Antibody substitutions against a DUF7417 domain-containing protein

The target, a DUF7417 domain-containing protein from unclassified Caudoviricetes: MSDVVDKIIAFENDELGDDETIALFQELIDSGQVWHMQGAYGRSAVRLANAGLCTLPEPYRAVSVAARG

The starting antibody Fv, numbered sequentially along each chain: VH: QVQLKQSDAELVKPGASVKISCKASGYTFTVNYVHWVKQKPEQGLDWIGYIFSNGSLIKYNEKFKDKVTLTADKSSSTASMHLNSLTSEDSAVYFCKRFDGGQVYWGQGTTLTVSS VL: DILMTQSHKFMSTSVGDRVSITCKASQDVDFFLAWYQQKPGRSPKVLIYSASIRQTGVPDRFTGSGSGTDFTLTISNVQSEDLTDYFCQQSDEEPLTFGVGTKLELK

A model of the two together, with the target as the first chain:
């Protein structure tokens, strides 16, 4: 069984492929957790969203646009 | 829509232990961080730590690691904080805090009074 | 630990005024900054998170700005119910830390 905790551990151990990493961050974004973990996670989420790989919900889309510009 | 209901105020003697609970309802995401915060009137707010609502991932502020034990039970949607070896320094209001869809929700607070 | 400094413990204002409450971090916290309102005997209520995003249901008169180390909560058209405590919190680095708060009082 792969819950979000197991995915975080696998990510930290460099055991996730690209698609799995994107899926993990999308799950963390959707739950809102990514903004309240270490800041490195939030920065990565913005980076993935700017690359078109993850989708930020409202109102976080405003943060993503501001970071680009 | 998300609601966090905490257990009632506690009045306890020094040296005792207490368990403060936080029950969640109305959320969109079933597994999420539950944070705990201590507030003393003169000293502001201290972050205690967090636990995933399924009980698995736990992190403590080093300041509280020997005082506090966090647990969570997904089936009852309840996170709990156990404080041991209580002293007057533990008298405070304790809050749980959670996130859903990027929004922040706080419990109503639980007042703990440690009095001889 | 990241120290969050709110330089004014008290600020006086009048209903209808515009007031700005500041928060300074001891190191760069990017945009990982929240603002809370707290009335006596009540739980904190989040107003702003990620430096500038309003929580659902928070009136437009509350605006967050800044990034890095310097952050501002601005309240336009102050209402009587706004005369209470405000504090910031960084979430960039553990342990999460809070400012000691600014109490907004009637002039």
């Amino acid at each position: 069984m792969s819950d979000v905790v197991d995915k975080i551990i696998a990510f930290e151990n460099d055991e996730l492929g690209d698609d799995e990493t994107i899926a993990l961050f999308q799950e963390l974004i959707d739950s809102g957790q990514v903004w309240h973990m270490q800041g490195a996670y939030g920065r990565s989420a913005v980076r993935l969203a700017n690359a078109g790989l993850c989708t930020l919900p409202e109102p976080y889309r405003a943060v993503s646009v501001a970071a680009r510009g | 829509q998300v609601q966090l209901k905490q257990s009632d105020a506690e009045l306890v003697k020094p040296g005792a232990s207490v368990k403060i609970s936080c029950k969640a309802s109305g959320y969109t995401f079933t597994v999420n961080y539950v944070h705990w915060v201590k507030q003393k009137p003169e000293q502001g707010l201290d972050w205690i730590g967090y636990i995933f609502s399924n009980g698995s991932l736990i992190k403590y502020n080093e300041k509280f690691k020997d005082k506090v034990t966090l647990t969570a039970d997904k089936s009852s949607s309840t996170a709990s904080m156990h404080l041991n070896s209580l002293t007057s320094e533990d008298s405070a209001v304790y809050f749980c805090k959670r996130f859903d869809g990027g929004q922040v929700y706080w419990g109503q607070g639980t007042t703990l009074t440690v009095s001889s | 630990d990241i120290l969050m400094t709110q330089s004014h413990k008290f600020m006086s204002t009048s209903v209808g005024d515009r007031v700005s409450i500041t928060c300074k971090a001891s190191q760069d916290v990017d945009f990982f900054l929240a603002w809370y309102q707290q009335k006596p005997g009540r739980s904190p209520k989040v107003l702003i998170y990620s430096a500038s995003i309003r929580q659902t249901g928070v009136p437009d008169r509350f605006t967050g700005s800044g990034s890095g180390t310097d952050f501002t909560l601005t309240i336009s058209n102050v209402q009587s119910e706004d005369l209470t405590d405000y504090f910031c919190q960084q979430s960039d680095e553990e342990p999460l830390t809070f400012g000691v708060g600014t109490k907004l009082e009637l002039k």

All structures and binding outcomes here come from computed predictions, and none is measured.

1. What does the framework substitution VL Y49H do to the starting design?

Prediction: The modelled interface is about as good as before. VL Tyr49 only grazes target Tyr60, whereas histidine packs against both His36 and Tyr60. The closer contact brings no evident gain, and the starting design remains the baseline.

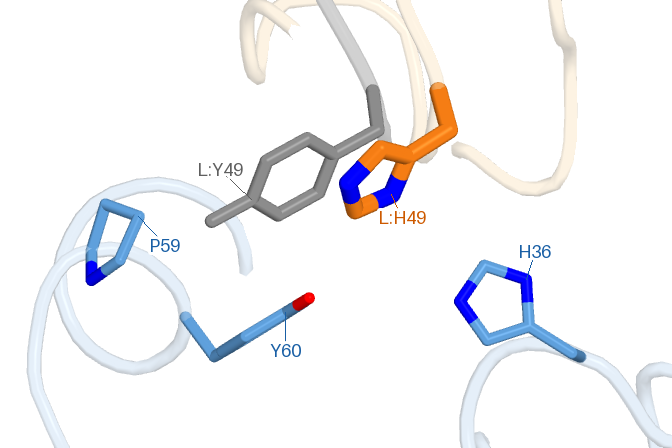
VL Y49H beside target His36, Pro59 and Tyr60, with the old side chain gray, the new one orange and target residues blue. The close-ups each come from a single predicted structure, whose polar contacts are dashed; the text goes by what most predictions agree on, which may be fewer bonds.

2. How does VH N54F/L57Y/G101D, in CDR-H2 and CDR-H3, compare with the baseline?

Prediction: It is predicted to bind worse and is dropped. The original residues lie lightly against the target: VH Asn54 at Val5, Leu57 at Val5 and Ile8, and Gly101 at Ser31. The larger replacements may crowd the surface, but no reliable pose emerges to show this.

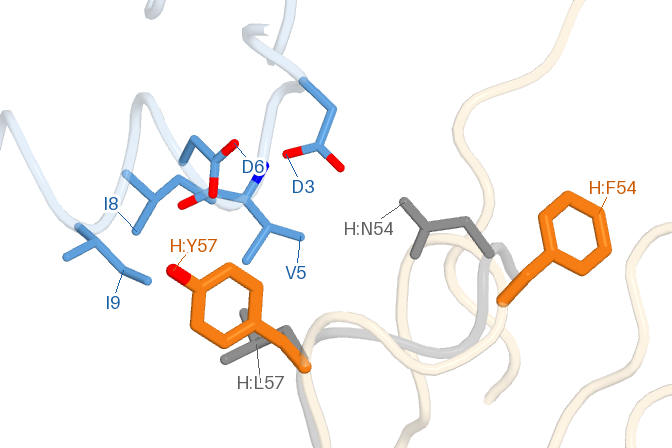
VH L57Y/N54F overlaid on the baseline pose, near target Val5, Asp6, Ile8 and Ile9.

3. What follows from VH N32Y/F52M with VL F31W, in CDR-H1, CDR-H2 and CDR-L1?

Prediction: Predicted affinity holds steady, and the baseline stays. VH Tyr32 loosens the contact with target Gln33, and VH Met52 keeps Val5 but loses Ile8. VL Trp31 retains target Val63 and trades Trp35 for Arg43, Val46 and Ala67, while VH Leu57 picks up Ile9. Gains and losses may cancel.

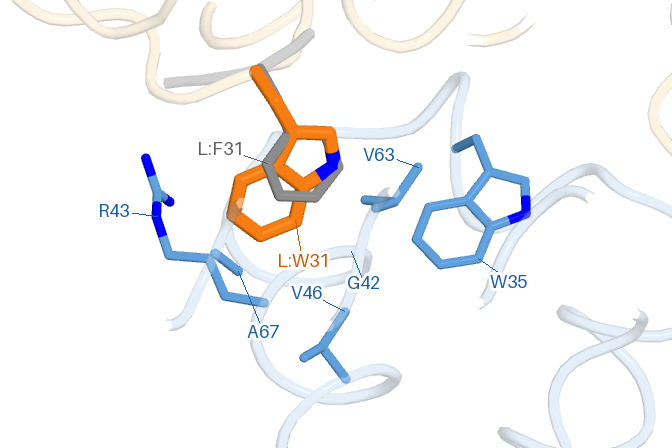
VL F31W among target Trp35, Arg43, Val46, Val63 and Ala67.

4. What is the effect of VH F29S/V31F/N54D, in CDR-H1 and CDR-H2?

Prediction: The modelled interface is no better or worse, so nothing is kept. VH Phe31 exchanges a backbone hydrogen bond to target Gln33 for packing against Val4, Val5, Ile8, Leu28 and Gln33, a largely nonpolar patch suited to a ring. However, VH Ser29 and Asp54 have no lasting contacts, giving up target Ser31 and Val5, and VL Asp30 loses its salt bridge to Arg43.

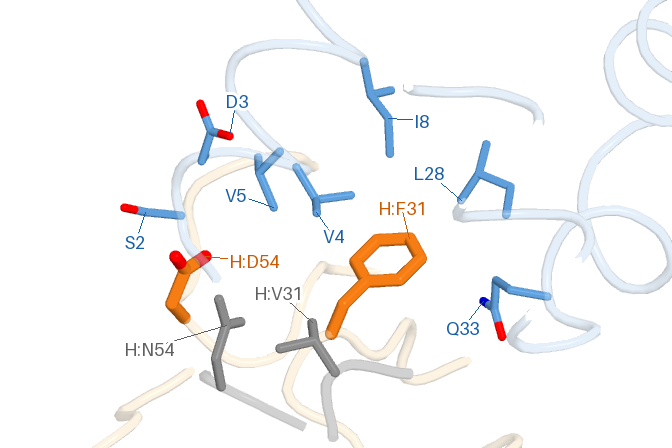
VH V31F/N54D near target Val4, Val5, Ile8, Leu28 and Gln33.

5. How does VH V31F/V104D with VL S91N, in CDR-H1, CDR-H3 and CDR-L3, fare?

Prediction: Predicted affinity rises sharply, and this variant becomes the baseline. VL Ser91 only skims the target's Met37–Gly39 loop. Asn91 hydrogen-bonds to the backbone of Trp35 and Met37, and its own backbone bonds to Gly39; the longer amide plausibly reaches groups that serine cannot. VH Phe31 packs against target Val4, Leu28 and Gln33, and VH Phe99 gains a backbone hydrogen bond to Gln33. VH Asp104 lacks valine's faint contact with target His36. The substitutions arrive together, so none can take sole credit.

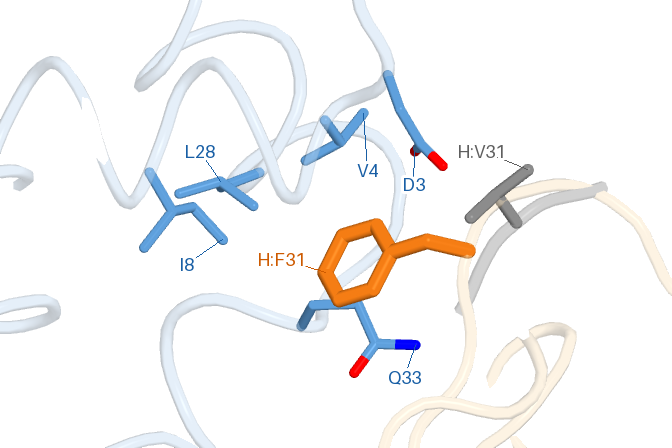
VH V31F beside target Val4, Ile8, Leu28 and Gln33.

6. What happens with VH F52L in CDR-H2?

Prediction: The modelled interface deteriorates, so VH Phe52 stays. Both side chains pack against target Val5, so the contacts do not explain the difference. A broad ring may cover this hydrophobic spot better than branched leucine.

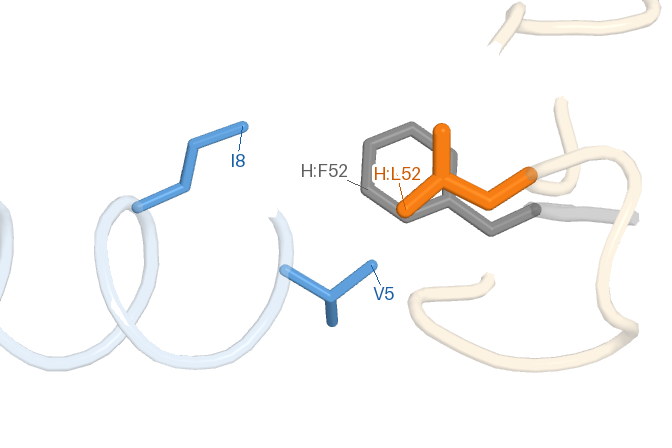
VH F52L beside target Val5 and Ile8.

7. What does VH Y33H with VL D30L/F31E, in CDR-H1 and CDR-L1, do?

Prediction: It is predicted to destabilize the complex severely and is discarded. In the baseline, VH Tyr33 packs against target Met37, VL Phe31 covers Trp35 and Val63, and VL Asp30 forms a salt bridge to Arg43 and a hydrogen bond to the Ala66 backbone. The variant has no dependable pose. Removing the acid beside an arginine and placing one on a nonpolar patch are both likely liabilities.

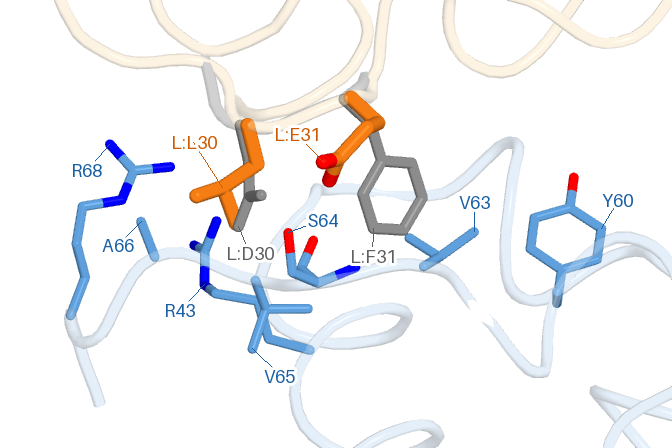
VL F31E/D30L overlaid on the baseline pose, near target Arg43, Tyr60, Val63, Ala66 and Arg68.

8. What comes of VH L57K in CDR-H2?

Prediction: This variant is predicted to bind better and becomes the baseline. Leucine only brushes target Val5, whereas the long, positive lysine forms a salt bridge with Glu12. VH Phe31 also shifts its packing from target Leu28 to Val5. With just one substitution made, the new charge pair is the likeliest explanation.

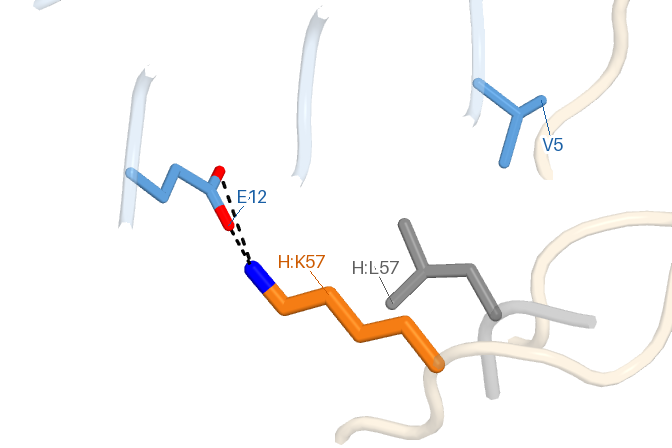
VH L57K with target Val5 and Glu12.

9. How does VL E94Y in CDR-L3 affect the complex?

Prediction: The modelled interface is essentially unchanged in quality, and the baseline stands. VL Glu94 both hydrogen-bonds to and packs against target Gln38; tyrosine keeps only the packing, and VH Phe31 loses Val5. The hydrogen bond appears dispensable when a ring takes its place.

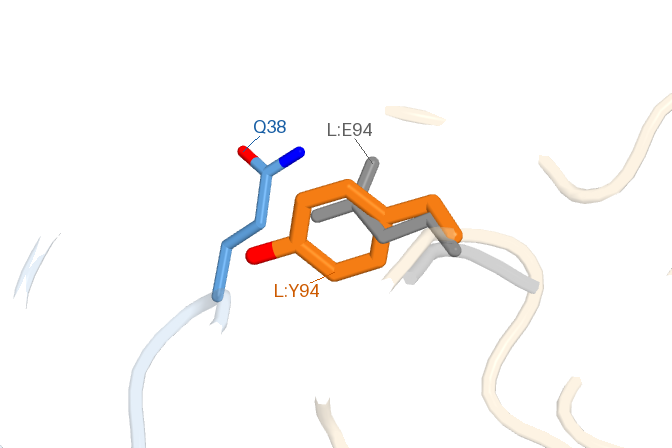
VL E94Y beside target Gln38.

10. What results from VH N54D with VL N91S/D92N, in CDR-H2 and CDR-L3?

Prediction: Predicted affinity falls steeply, and the variant is set aside. No trustworthy pose is found. The substitutions remove the VL Asn91 amide that bonds to the target backbone and the VL Asp92 charge that pairs with Arg43. They also put an acid where VH Asn54 packs against target Val5. Any of these could contribute.

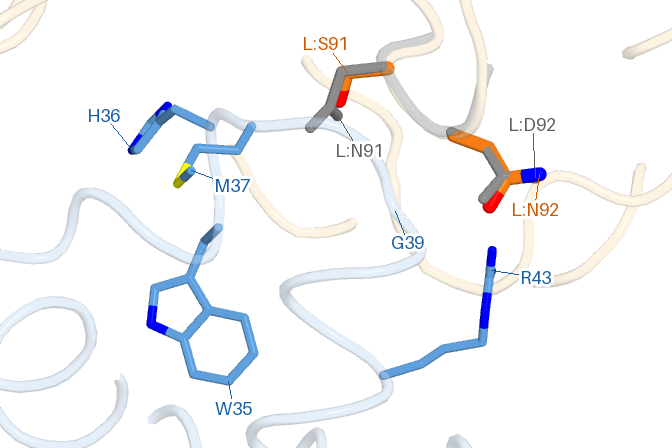
VL N91S/D92N overlaid on the baseline pose, near target Trp35, Met37, Gly39 and Arg43.

11. What is the outcome of VH F52A/N54I in CDR-H2 with framework VL Y49F?

Prediction: It is predicted to bind far worse and is not kept. In the baseline, VH Phe52 packs against target Val5 and Ile8, VH Asn54 against Val5, and VL Tyr49 against His36. Without a reliable pose the cause is uncertain, but variant 6 makes loss of the Phe52 ring a reasonable suspect.

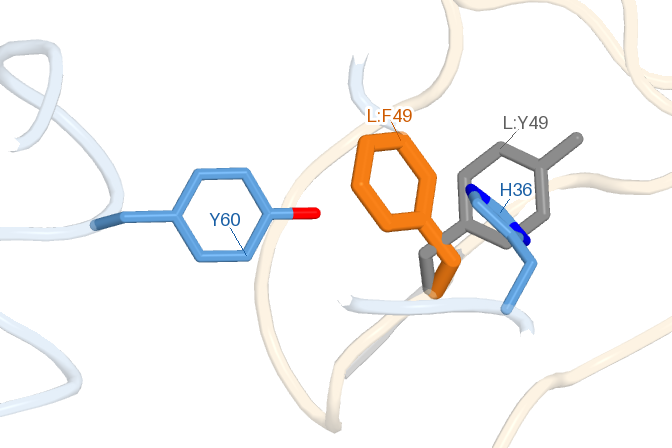
VL Y49F overlaid on the baseline pose, near target His36 and Tyr60.

12. How does VL F32D/S52N/E94L, spanning all three VL CDRs, perform?

Prediction: The modelled interface deteriorates greatly, so the baseline is retained. VL Phe32 lies across target Gly39, Gly42 and Arg43. Aspartate keeps Gly39 and forms a salt bridge to Arg43, but VL Asp30 loses its own bridge to that arginine. VL Asn52 leaves target Val63, Leu94 scarcely reaches Gln38, and Ser50 loses Tyr60. New packing by VL Phe31 on Arg43 and Tyr49 on Trp35 does not compensate. The flat glycine surface probably suits a ring better than another acid.

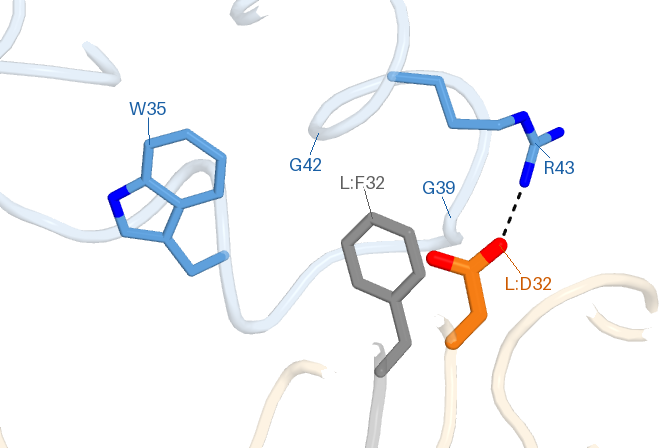
VL F32D near target Trp35, Gly39, Gly42 and Arg43.

13. What does VL N91S/D92N/E94D, all in CDR-L3, do?

Prediction: This set is predicted to destabilize the complex heavily and is dropped. Again no convincing pose forms. VL Asp94 shortens the side chain that meets target Gln38, but the pair shared with variant 10 is the stronger suspect. The Asn91 hydrogen bonds, the Asp92 salt bridge or both probably anchor this loop.

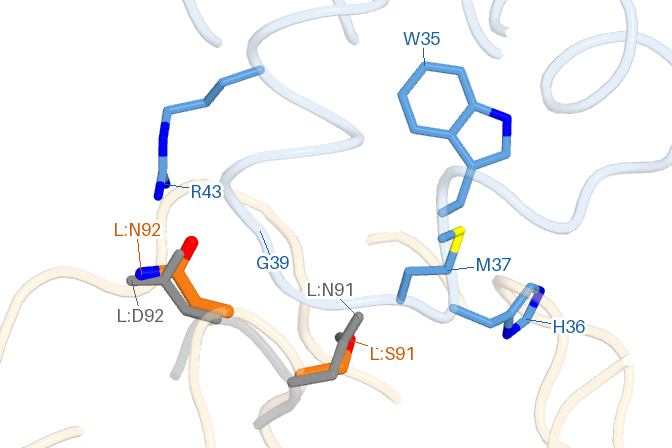
VL N91S/D92N overlaid on the baseline pose, beside target Trp35, His36, Met37, Gly39 and Arg43.

14. How does VH G102N with VL E94Y/L96W, in CDR-H3 and CDR-L3, compare?

Prediction: The modelled interface improves, making this the baseline. VL Leu96 has no persistent contact, whereas the larger tryptophan packs against target Met37. VL Tyr94 rests on Gln38 without glutamate's hydrogen bond, and VH Asn102, like glycine, only grazes Ser31. VL Asp30 gains packing on target Val65, while VH Phe99 loses Gly32. Since E94Y alone is neutral, the indole against methionine is a plausible source of the gain, though it is not tested separately.

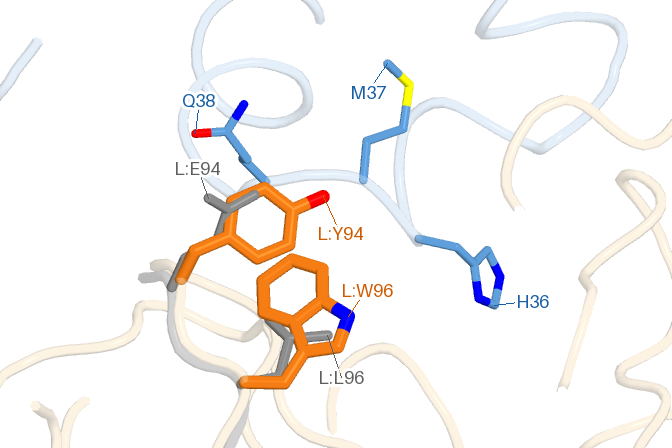
VL E94Y/L96W beside target His36, Met37 and Gln38.

15. What is the effect of VH G101N in CDR-H3?

Prediction: Predicted affinity falls, and VH Gly101 stays. Glycine lightly touches target Ser31, Gly32 and Gln33; asparagine brushes only Ser31. VL Phe32 gains packing on Arg43, but VL Asp28 loses its backbone hydrogen bond to Arg68, and VL Asp30 loses Val65 and Ala66. A side chain here may nudge the whole antibody out of position, which would also fit Asp101 in variant 2.

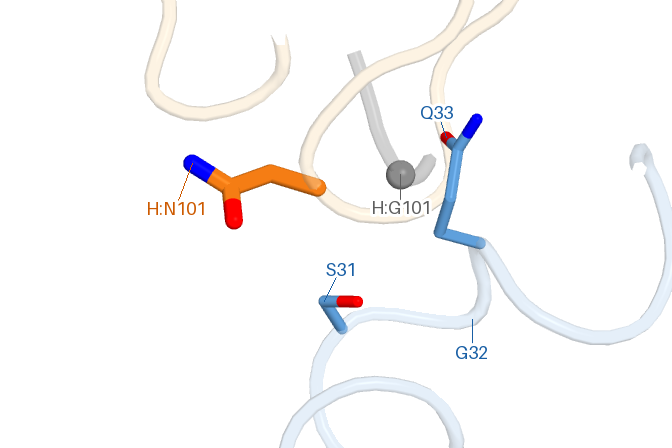
VH G101N near target Ser31, Gly32 and Gln33.

The best design overall is variant 14, which carries VH V31F/L57K/G102N/V104D and VL S91N/E94Y/L96W. Its interface is confidently modelled, and it is predicted to bind far better than the starting design.

Its sequence: VH: QVQLKQSDAELVKPGASVKISCKASGYTFTFNYVHWVKQKPEQGLDWIGYIFSNGSKIKYNEKFKDKVTLTADKSSSTASMHLNSLTSEDSAVYFCKRFDGNQDYWGQGTTLTVSS VL: DILMTQSHKFMSTSVGDRVSITCKASQDVDFFLAWYQQKPGRSPKVLIYSASIRQTGVPDRFTGSGSGTDFTLTISNVQSEDLTDYFCQQNDEYPWTFGVGTKLELK

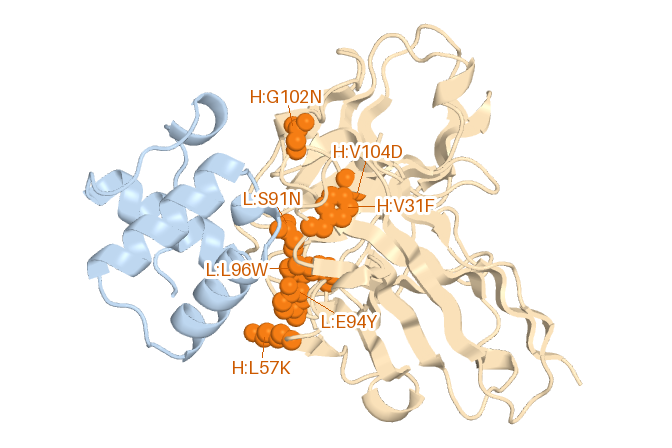
The whole final complex, with the target pale blue, the binder pale orange and side chains that differ from the start as orange spheres.

The predictions favor a binder that holds the target's Trp35–Gly39 stretch with hydrogen bonds and surrounds it with rings. VL Asn91 and Asp92 bond to its backbone, VH Tyr33 and VL Trp96 pack against Met37, and VH Phe99 and VL Tyr49 meet His36. Aromatic residues also suit VH 52 against target Val5 and Ile9, VL 31 against Trp35, Tyr60 and Val63, and VL 32 over Gly39 and Gly42. Charges should be complementary, with acids at VL 30 and 92 for target Arg43 and Arg68, and lysine at VH 57 for Glu12.

The predictions argue against replacing VH Phe52 with leucine or adding a side chain at VH Gly101. From combined substitutions, and so less certainly, they also disfavor acids at VL 31 or 32 and giving up VL Asn91 and Asp92 together.